The starting design is a 118-residue nanobody set against a 3'-5' exonuclease domain-containing protein from Fusarium. All structures and binding changes described here are computed predictions, with none measured at the bench.

Target sequence: MISSLTVLKDFIDSIPADATLYLDLEGKSLGRNGTLTIVTILVHPIKVTRLIDVQTLGSAAFTTPGTNGKTIKAILEDPQISKCL

Starting nanobody: QVQLVESGGGLVQAGGSLRLSCAASGSTDSIFIMGWYRQAPGKERELVAAIVISGGTAYYADSVKGRFTISRDNAKNTVYLQMNSLKPEDTAVYYCAALDETTGTLYWGQGTQVTVSS

Structure prediction before any mutation:
């Protein structure tokens, strides 16, 4: 479980340029205004799975840059990083 | 606040097609991803398609790749799910979702039923 920005930054930096990311999102409260609580990322082929604790980190989970300036938001937006749901 | 309204569900025979629509309204300026979840009875909800608003890049679950296409119109307020070659296992309630980058809020629609008969 990634619950600190330092650990999040290290995870972002660890993702290989040619990885395929398997993504899942979990939220509390299934009403109209659910809160996203966990982003699960499996990094293929190295088989590393990390759970990002969005409940603790809030929007910083998406906006905090790694060493090279990449954020989780930028990774999700980048068409050159292969993703599967 | 963002409101999402799904439409286009219905009953269709296996092999058929449906097109779902999701209209977003309200404070939509910081929505960066929209997508479709589905939930079949007795199963967990799964994210089957997502589209990144800024570039229009789409992602799919393996179970729907090649059969489903997510798209959005130029106004950026409506996304579609074109579902082709439908199978009975696609039977579910389909929910539109939108993720706000500023707040981390995941908004949900009320869902639309899709039933695929064999």
């Amino acid at each position: 479980m990634i619950s600190s920005l330092t650990v999040l930054k290290d995870f972002i930096d660890s993702i290989p340029a040619d990885a395929t990311l398997y993504l899942d999102l979990e939220g509390k409260s299934l009403g109209r205004n659910g809160t996203l609580t966990i982003v699960t990322i499996l990094v293929h082929p190295i088989k590393v799975t990390r759970l990002i604790d969005v409940q603790t980190l809030g929007s910083a989970a998406f906006t905090t840059p790694g060493t090279n300036g990449k954020t989780i938001k930028a990774i999700l937006e980048d068409p050159q990083i292969s993703k599967c749901l | 606040q963002v409101q999402l309204v799904e439409s286009g569900g219905g009953l269709v025979q296996a092999g058929g097609s449906l097109r779902l629509s999701c209209a977003a309204s309200g404070s939509t300026d910081s929505i960066f991803i929209m997508g479709w979840y589905r939930q079949a009875p007795g199963k967990e909800r799964e994210l089957v398609a997502a589209i990144v608003i800024s570039g229009g890049t789409a992602y799919y679950a393996d179970s729907v790749k090649g059969r489903f296409t997510i798209s959005r119109d130029n106004a950026k307020n409506t996304v579609y799910l074109q579902m082709n070659s439908l199978k009975p296992e696609d039977t579910a309630v389909y929910y539109c979702a939108a993720l706000d980058e500023t707040t981390g809020t995941l908004y949900w629609g009320q869902g639309t039923q899709v039933t695929v008969s064999s």

Numbering runs sequentially along each chain, without an antibody scheme. The nanobody's Phe32 and Ile33, in CDR1, meet a helical patch of the target formed by Phe62, Lys73 and Leu76. CDR2 reaches from the target's Glu77 to Lys83 and Leu85, while CDR3 and nearby framework residues lie along the target's stretch from Leu30 to Leu36. This is our first working design, the best so far, on which each candidate is built.

## Candidate 1: CDR1 and CDR2

Phe32Tyr/Thr57Ser changes a ring resting against the target's Phe62, Lys73 and Leu76, and a threonine touching its Pro79. Predicted affinity worsens sharply, and the model cannot settle on a bound arrangement. A hydroxyl may fit poorly in the greasy patch, or the lost methyl may matter.

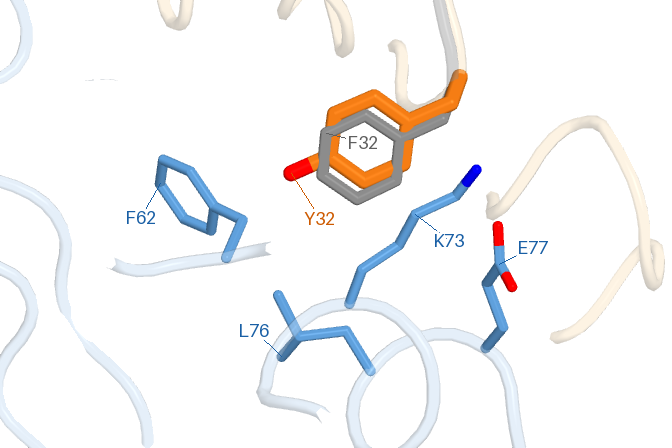
Phe32Tyr overlaid by the target's Phe62, Lys73, Leu76 and Glu77, with the old side chain gray, the new one orange and target residues blue. These views use one predicted model apiece and draw its polar contacts as dashes; the text counts only contacts that most of the models share.

## Candidate 2: two CDR3 leucines

In Leu99Val/Leu106Asp, the first leucine contacts the target's Leu36 and Phe62, and the second makes a backbone hydrogen bond with its Gly34. The computed outcome is strongly negative for binding, with no reliable placement. Valine's shorter reach or the cost of burying aspartate could be responsible.

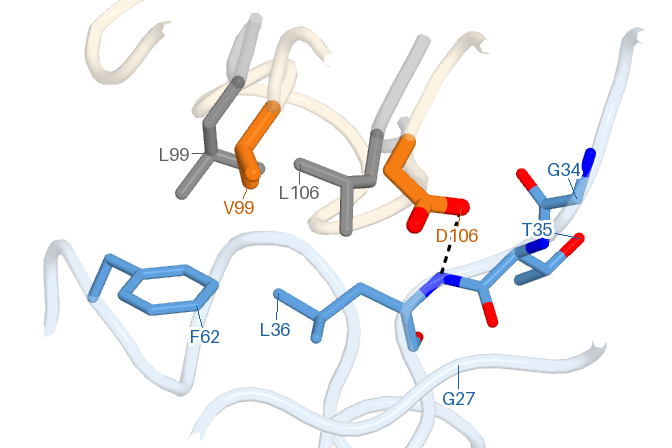
Leu99Val and Leu106Asp near the target's Gly34, Leu36 and Phe62.

## Candidate 3: CDR2 and CDR3

The replacements are Val52Phe/Tyr59Ile/Gly104Lys/Leu106Ala. Val52 touches the target's Glu77, Gly104 grazes Leu36, and Leu106 bonds to Gly34. Tyr59 lies against the target's Lys83 and Leu85, hydrogen-bonding to Lys83 and the Leu76 backbone.

In the model, this variant seems to bind far less strongly than the working design, and its position is uncertain. Isoleucine cannot make tyrosine's hydrogen bonds, though any of the four changes could contribute.

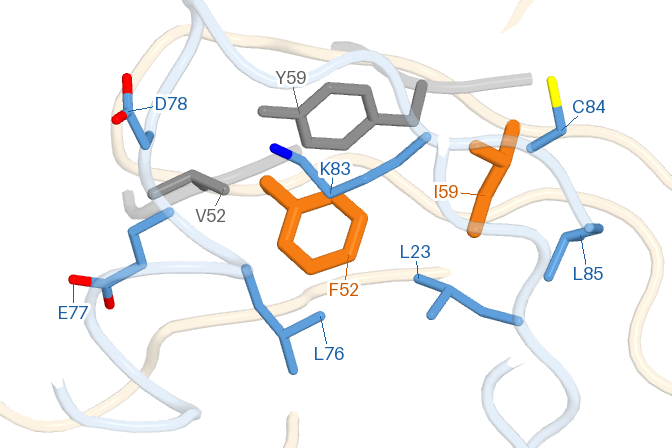
Val52Phe and Tyr59Ile with the target's Leu76, Glu77, Lys83 and Leu85.

## Candidate 4: all three loops

Phe32Val/Val52Thr/Tyr59Asp/Tyr107Asp alters the binder's contacts with the target's Phe62 patch, Glu77, Lys83–Leu85 strand and Asn33, respectively. The predicted interaction becomes much weaker, and no convincing complex forms. Removing three aromatic rings plausibly strips away too much contact surface.

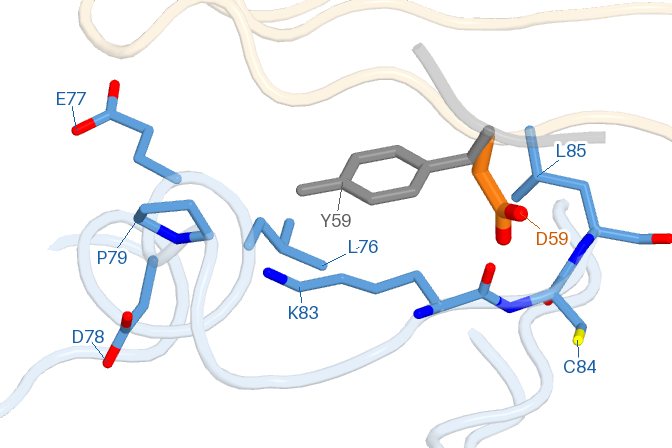
Tyr59Asp beside the target's Leu76, Lys83 and Leu85.

## Candidate 5: Phe32 and the periphery

Phe32Tyr/Ser54Lys/Thr103Lys/Gly104Gln changes the ring in the helical patch and three peripheral residues. Ser54 and Gly104 only brush the target's Glu77 and Leu36, and Thr103 has no lasting partner.

The predicted effect is highly unfavorable, leaving the docking unresolved. Phe32Tyr is shared with candidate 1, which makes it a suspect, but it is not isolated in either.

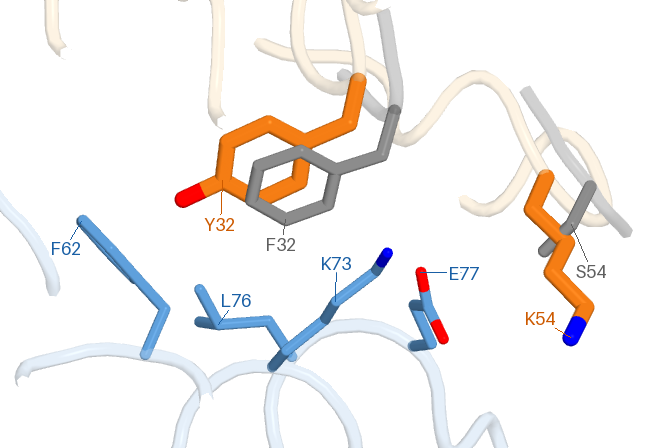
Phe32Tyr and Ser54Lys near the target's Phe62, Lys73, Leu76 and Glu77.

## Candidate 6: position 99

Leu99Gln puts a polar amide in place of the leucine touching the target's Leu36 and Phe62. Predicted binding deteriorates badly, with no dependable bound structure. With these particular neighbors, the binder seems to rely on leucine's hydrophobic contact.

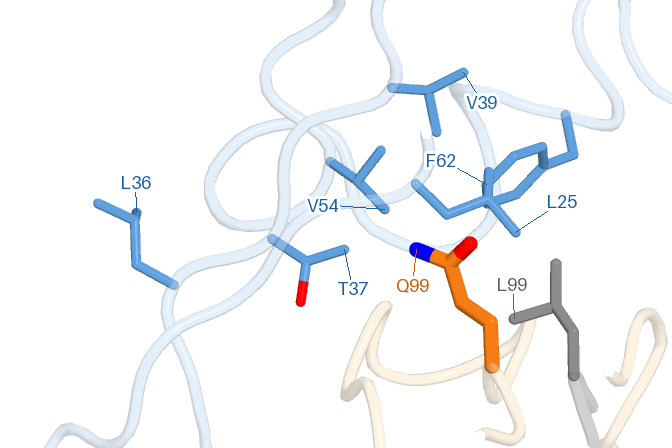
Leu99Gln among the target's Leu25, Leu36, Thr37 and Phe62.

## Candidate 7: position 59

Tyr59Asp, now alone, replaces the side chain linking the target's Leu76, Lys83 and Leu85. Modelled affinity falls steeply, and the nanobody finds no clear seat. Aspartate could in principle pair with Lys83, but it is probably too short and polar to replace a ring that also covers Leu85.

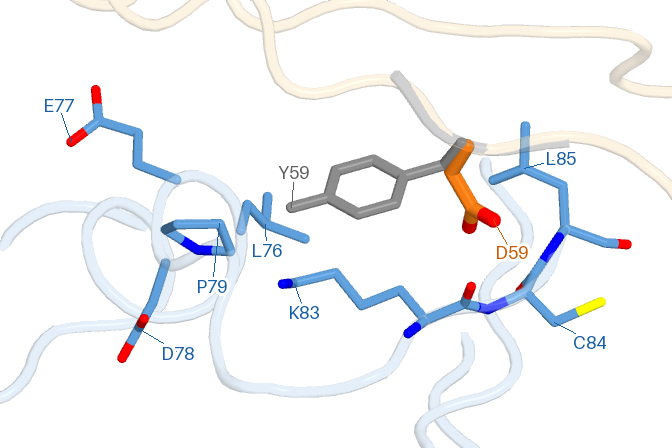
An overlay of Tyr59Asp by the target's Leu76, Lys83 and Leu85.

## Candidate 8: positions 32 and 54

Phe32Trp/Ser54Gly enlarges the ring facing the target's Phe62, Lys73 and Leu76 and removes a serine that skims Glu77. Against the working design, the computed result is strongly negative, with no trustworthy placement. Tryptophan may crowd the patch, or glycine may loosen CDR2.

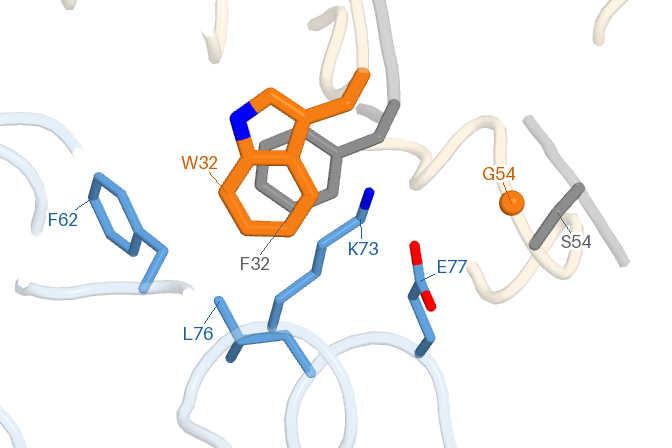
Phe32Trp and Ser54Gly with the target's Phe62, Lys73, Leu76 and Glu77.

## Candidate 9: position 29

Asp29Ser removes a charge from a CDR1 residue with no consistent target contact. The variant appears to bind more strongly in the model, and it becomes the working design.

Ser29 has no steady partner either. Elsewhere, the binder's Val52 gains contact with Leu76, Ser54 hydrogen-bonds to Glu77, and Gly104 makes a backbone hydrogen bond with Thr37, while Glu101 loses its salt bridge to Lys73. The effect is presumably indirect, perhaps through loop shape or charge, since contacts at position 29 cannot explain it.

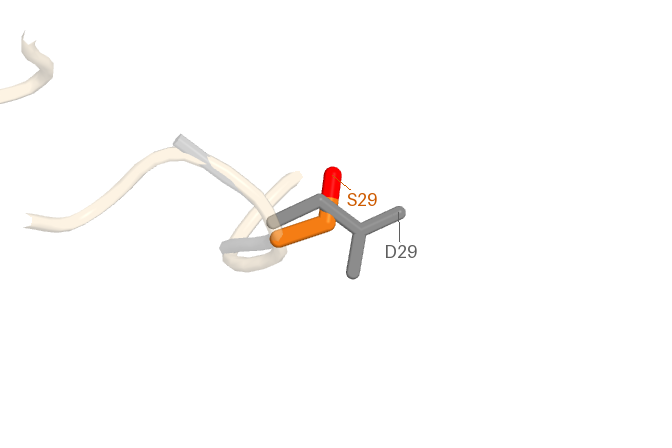
An overlay of Asp29Ser, with no target residue close enough to draw.

## Candidate 10: aliphatic side chains and an amide

The replacements are Phe32Leu/Val52Ile/Gly55Ile/Leu99Gln. In the working design, Phe32 meets the target's Phe62, Lys73 and Leu76, and Val52 meets Leu76 and Glu77. Gly55 grazes Glu77, while Leu99 touches Leu25, Thr37 and Phe62. The predicted interaction grows stronger, and all four are carried forward.

Leu32 keeps Phe62 and Lys73 but trades Leu76 for Glu77. Both new isoleucines lean on Glu77, probably along its nonpolar stem, and Gln99 touches Leu36 and Phe62. The binder's Ile33 gains Leu25, and framework Tyr37 hydrogen-bonds to Asp24 and the Glu26 backbone. Hydrogen bonds from the binder's Thr57, Tyr59 and Glu101 to the target backbone disappear.

The interface seems to have resettled, and no single replacement can take the credit. Leu99Gln was very costly alone, so its effect evidently depends on the surrounding sequence.

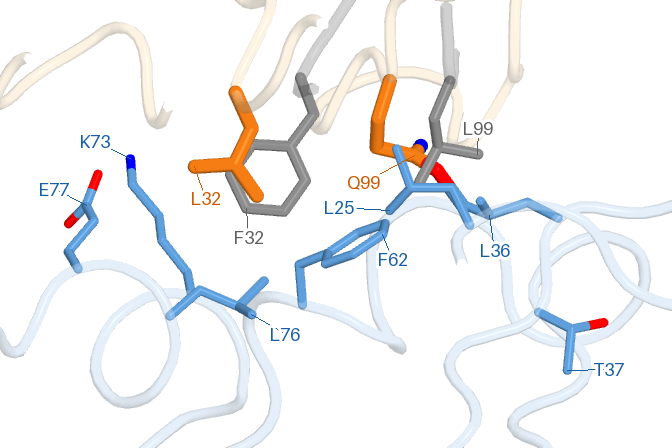
Phe32Leu and Leu99Gln near the target's Leu36, Phe62, Lys73 and Glu77.

## Candidate 11: positions 33 and 59

Ile33Phe/Tyr59Lys changes an isoleucine touching the target's Leu25 and Leu76, and the tyrosine on its Lys83 and Leu85. The expected effect on binding is severely unfavorable, and the complex is poorly defined. Phenylalanine may be too bulky, and lysine would bring like charge toward Lys83.

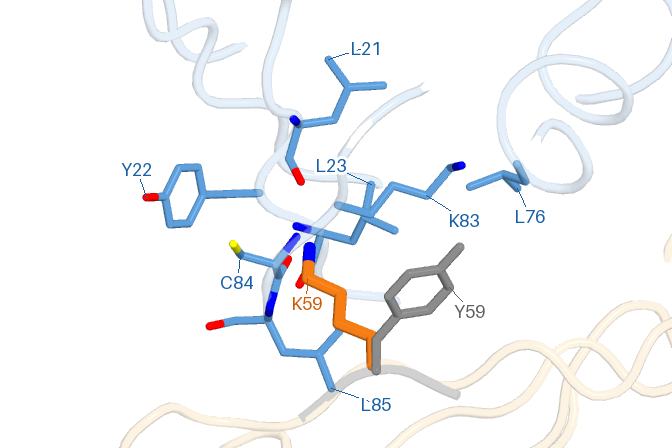
An overlay of Tyr59Lys near the target's Leu76, Lys83 and Leu85.

## Candidate 12: position 32

Leu32Lys introduces a charge where leucine contacts the target's Phe62, Lys73 and Glu77. Computed binding drops far below that of the working design, with no settled orientation. Any attraction to Glu77 is probably outweighed by placing a positive charge beside Phe62 and Lys73.

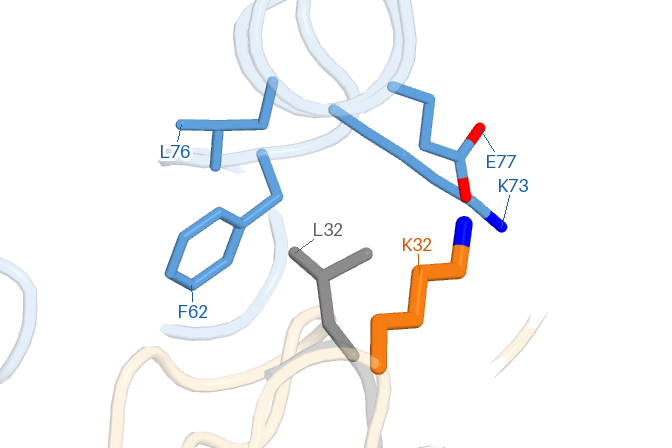
An overlay of Leu32Lys by the target's Phe62, Lys73, Leu76 and Glu77.

## Candidate 13: position 33

Ile33Lys replaces the side chain lying against the target's Leu25 and Leu76. Predicted affinity is much worse, and no credible docking emerges. Two leucines offer nothing to compensate a charge, so this site likely needs a nonpolar partner.

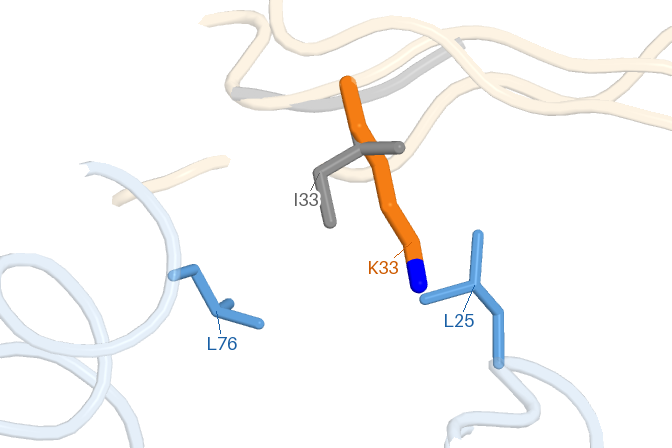
An overlay of Ile33Lys with the target's Leu25 and Leu76.

## Candidate 14: around the target's Phe62

The replacements are Leu32Ile/Tyr59Phe/Gln99Tyr/Gly104Tyr. Leu32 and Gln99 both touch the target's Phe62, Tyr59 covers Lys83 and Leu85, and Gly104 lightly brushes Leu36, Val54, Gly58 and Phe62.

The computed outcome is heavily negative for binding, and the placement is unreliable. Two new rings may overcrowd CDR3, although the subtler changes at 32 and 59 cannot be cleared.

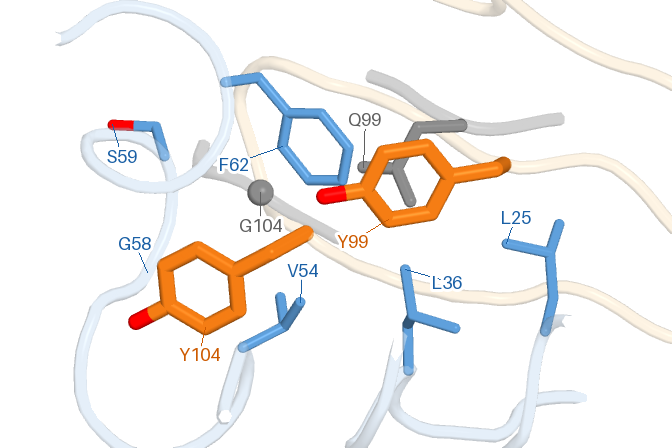
Gln99Tyr and Gly104Tyr near the target's Leu36, Val54, Gly58 and Phe62.

## Candidate 15: positions 50 and 101

In Ala50Val/Glu101Tyr, the alanine touches the target's Leu85, and the glutamate lies against its Lys73, their salt bridge present again in the working design. This variant is predicted to bind more strongly, and both replacements are kept.

Val50 offers Leu85 a larger nonpolar side chain. Tyr101 gives up the salt bridge but contacts both Lys73 and Phe62. Added hydrophobic coverage may be worth more than an exposed ion pair, though the two contributions are not separated.

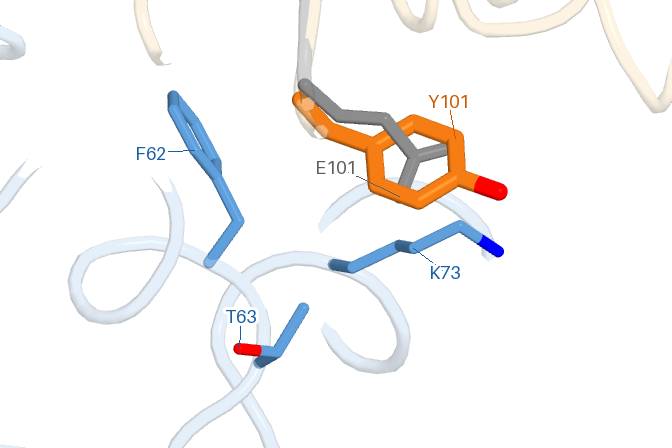
Glu101Tyr with the target's Phe62, Thr63 and Lys73.

## Candidate 16: positions 102 and 106

Thr102Lys/Leu106Tyr changes a threonine that skims the target's Ser59 and a leucine now resting on its Leu25, Glu26 and Thr37. The modelled interaction becomes weaker, so the working design stands.

Lys102 still only grazes Ser59. Tyr106 keeps leucine's partners and adds Gly27, but the binder's Trp108 loses contact with Glu26. The larger ring may gain its contact at a neighbor's expense.

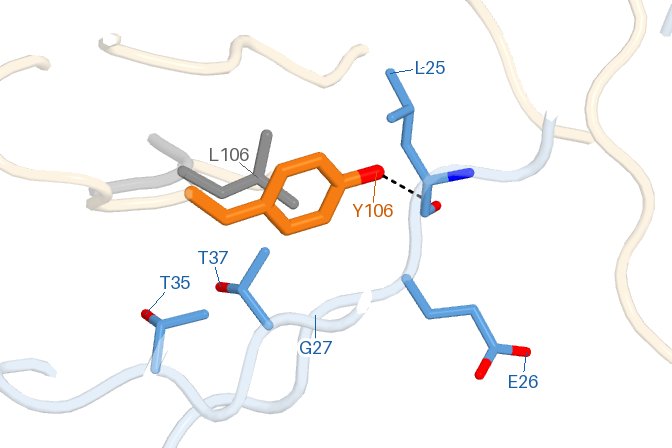
Leu106Tyr beside the target's Leu25, Glu26, Gly27 and Thr37.

## Candidate 17: positions 50 and 52

Val50Ala/Ile52Leu shrinks the residue on the target's Leu85 and reshapes the one on its Glu77. The predicted effect is very unfavorable, with no well-defined complex. Earlier designs managed with Ala50, which casts suspicion on leucine's different branching at 52, but this pair does not prove it.

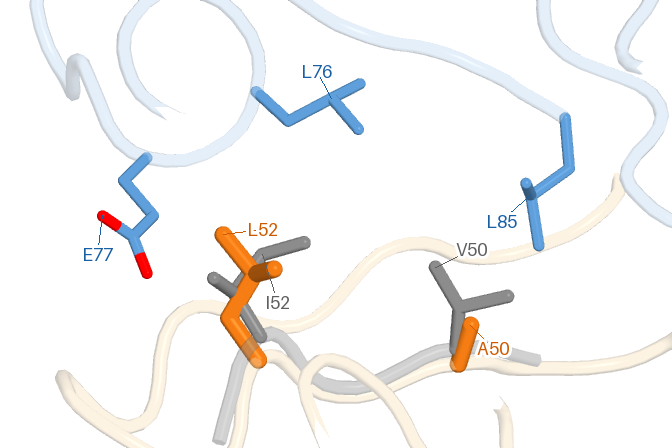
Val50Ala and Ile52Leu near the target's Leu76, Glu77 and Leu85.

## What this target wants

The best design is candidate 15, carrying Asp29Ser/Phe32Leu/Ala50Val/Val52Ile/Gly55Ile/Leu99Gln/Glu101Tyr. Its predicted binding is far better than the starting design's, with moderate confidence in the modelled interface.

Final sequence: QVQLVESGGGLVQAGGSLRLSCAASGSTSSILIMGWYRQAPGKERELVAVIIISIGTAYYADSVKGRFTISRDNAKNTVYLQMNSLKPEDTAVYYCAAQDYTTGTLYWGQGTQVTVSS

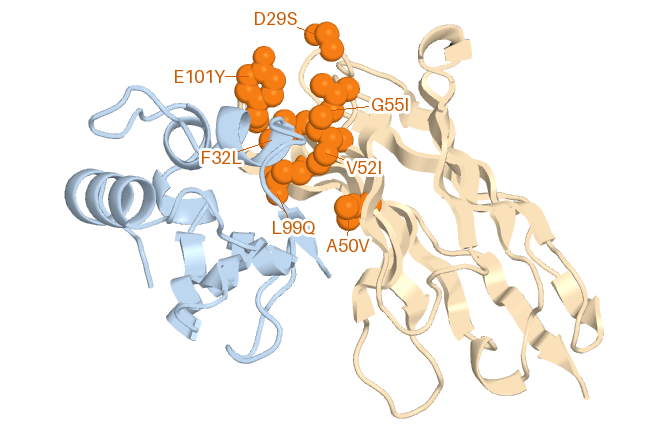
The final complex, with the target pale blue, the binder pale orange and side chains that differ from the start as orange spheres.

The predictions favor uncharged coverage of the target's Phe62 and Lys73, supplied by the binder's Leu32 and Tyr101, with Gln99 also meeting Phe62 in this setting. They favor aliphatic Ile33 and Leu106 against Leu25, and Leu47, Val50 and aromatic Tyr59 around Leu85. The target's Glu77 is flanked by Ile52 and Ile55 and hydrogen-bonded by Ser54. Polar framework contacts complete the site, with the binder's Tyr37 bonding to Asp24 and the nearby backbone, and Arg45 pairing with Glu26. Away from the interface, serine is preferred over aspartate at binder position 29.

The clearest things to avoid are lysine at binder positions 32 or 33 and aspartate at 59, each very costly alone in the model. Larger rings at 32, 33, 52, 99, 104 or 106 also accompany predicted losses, though always alongside other changes. Overall, the predictions favor closely fitted, mostly nonpolar side chains, each judged together with its neighbors.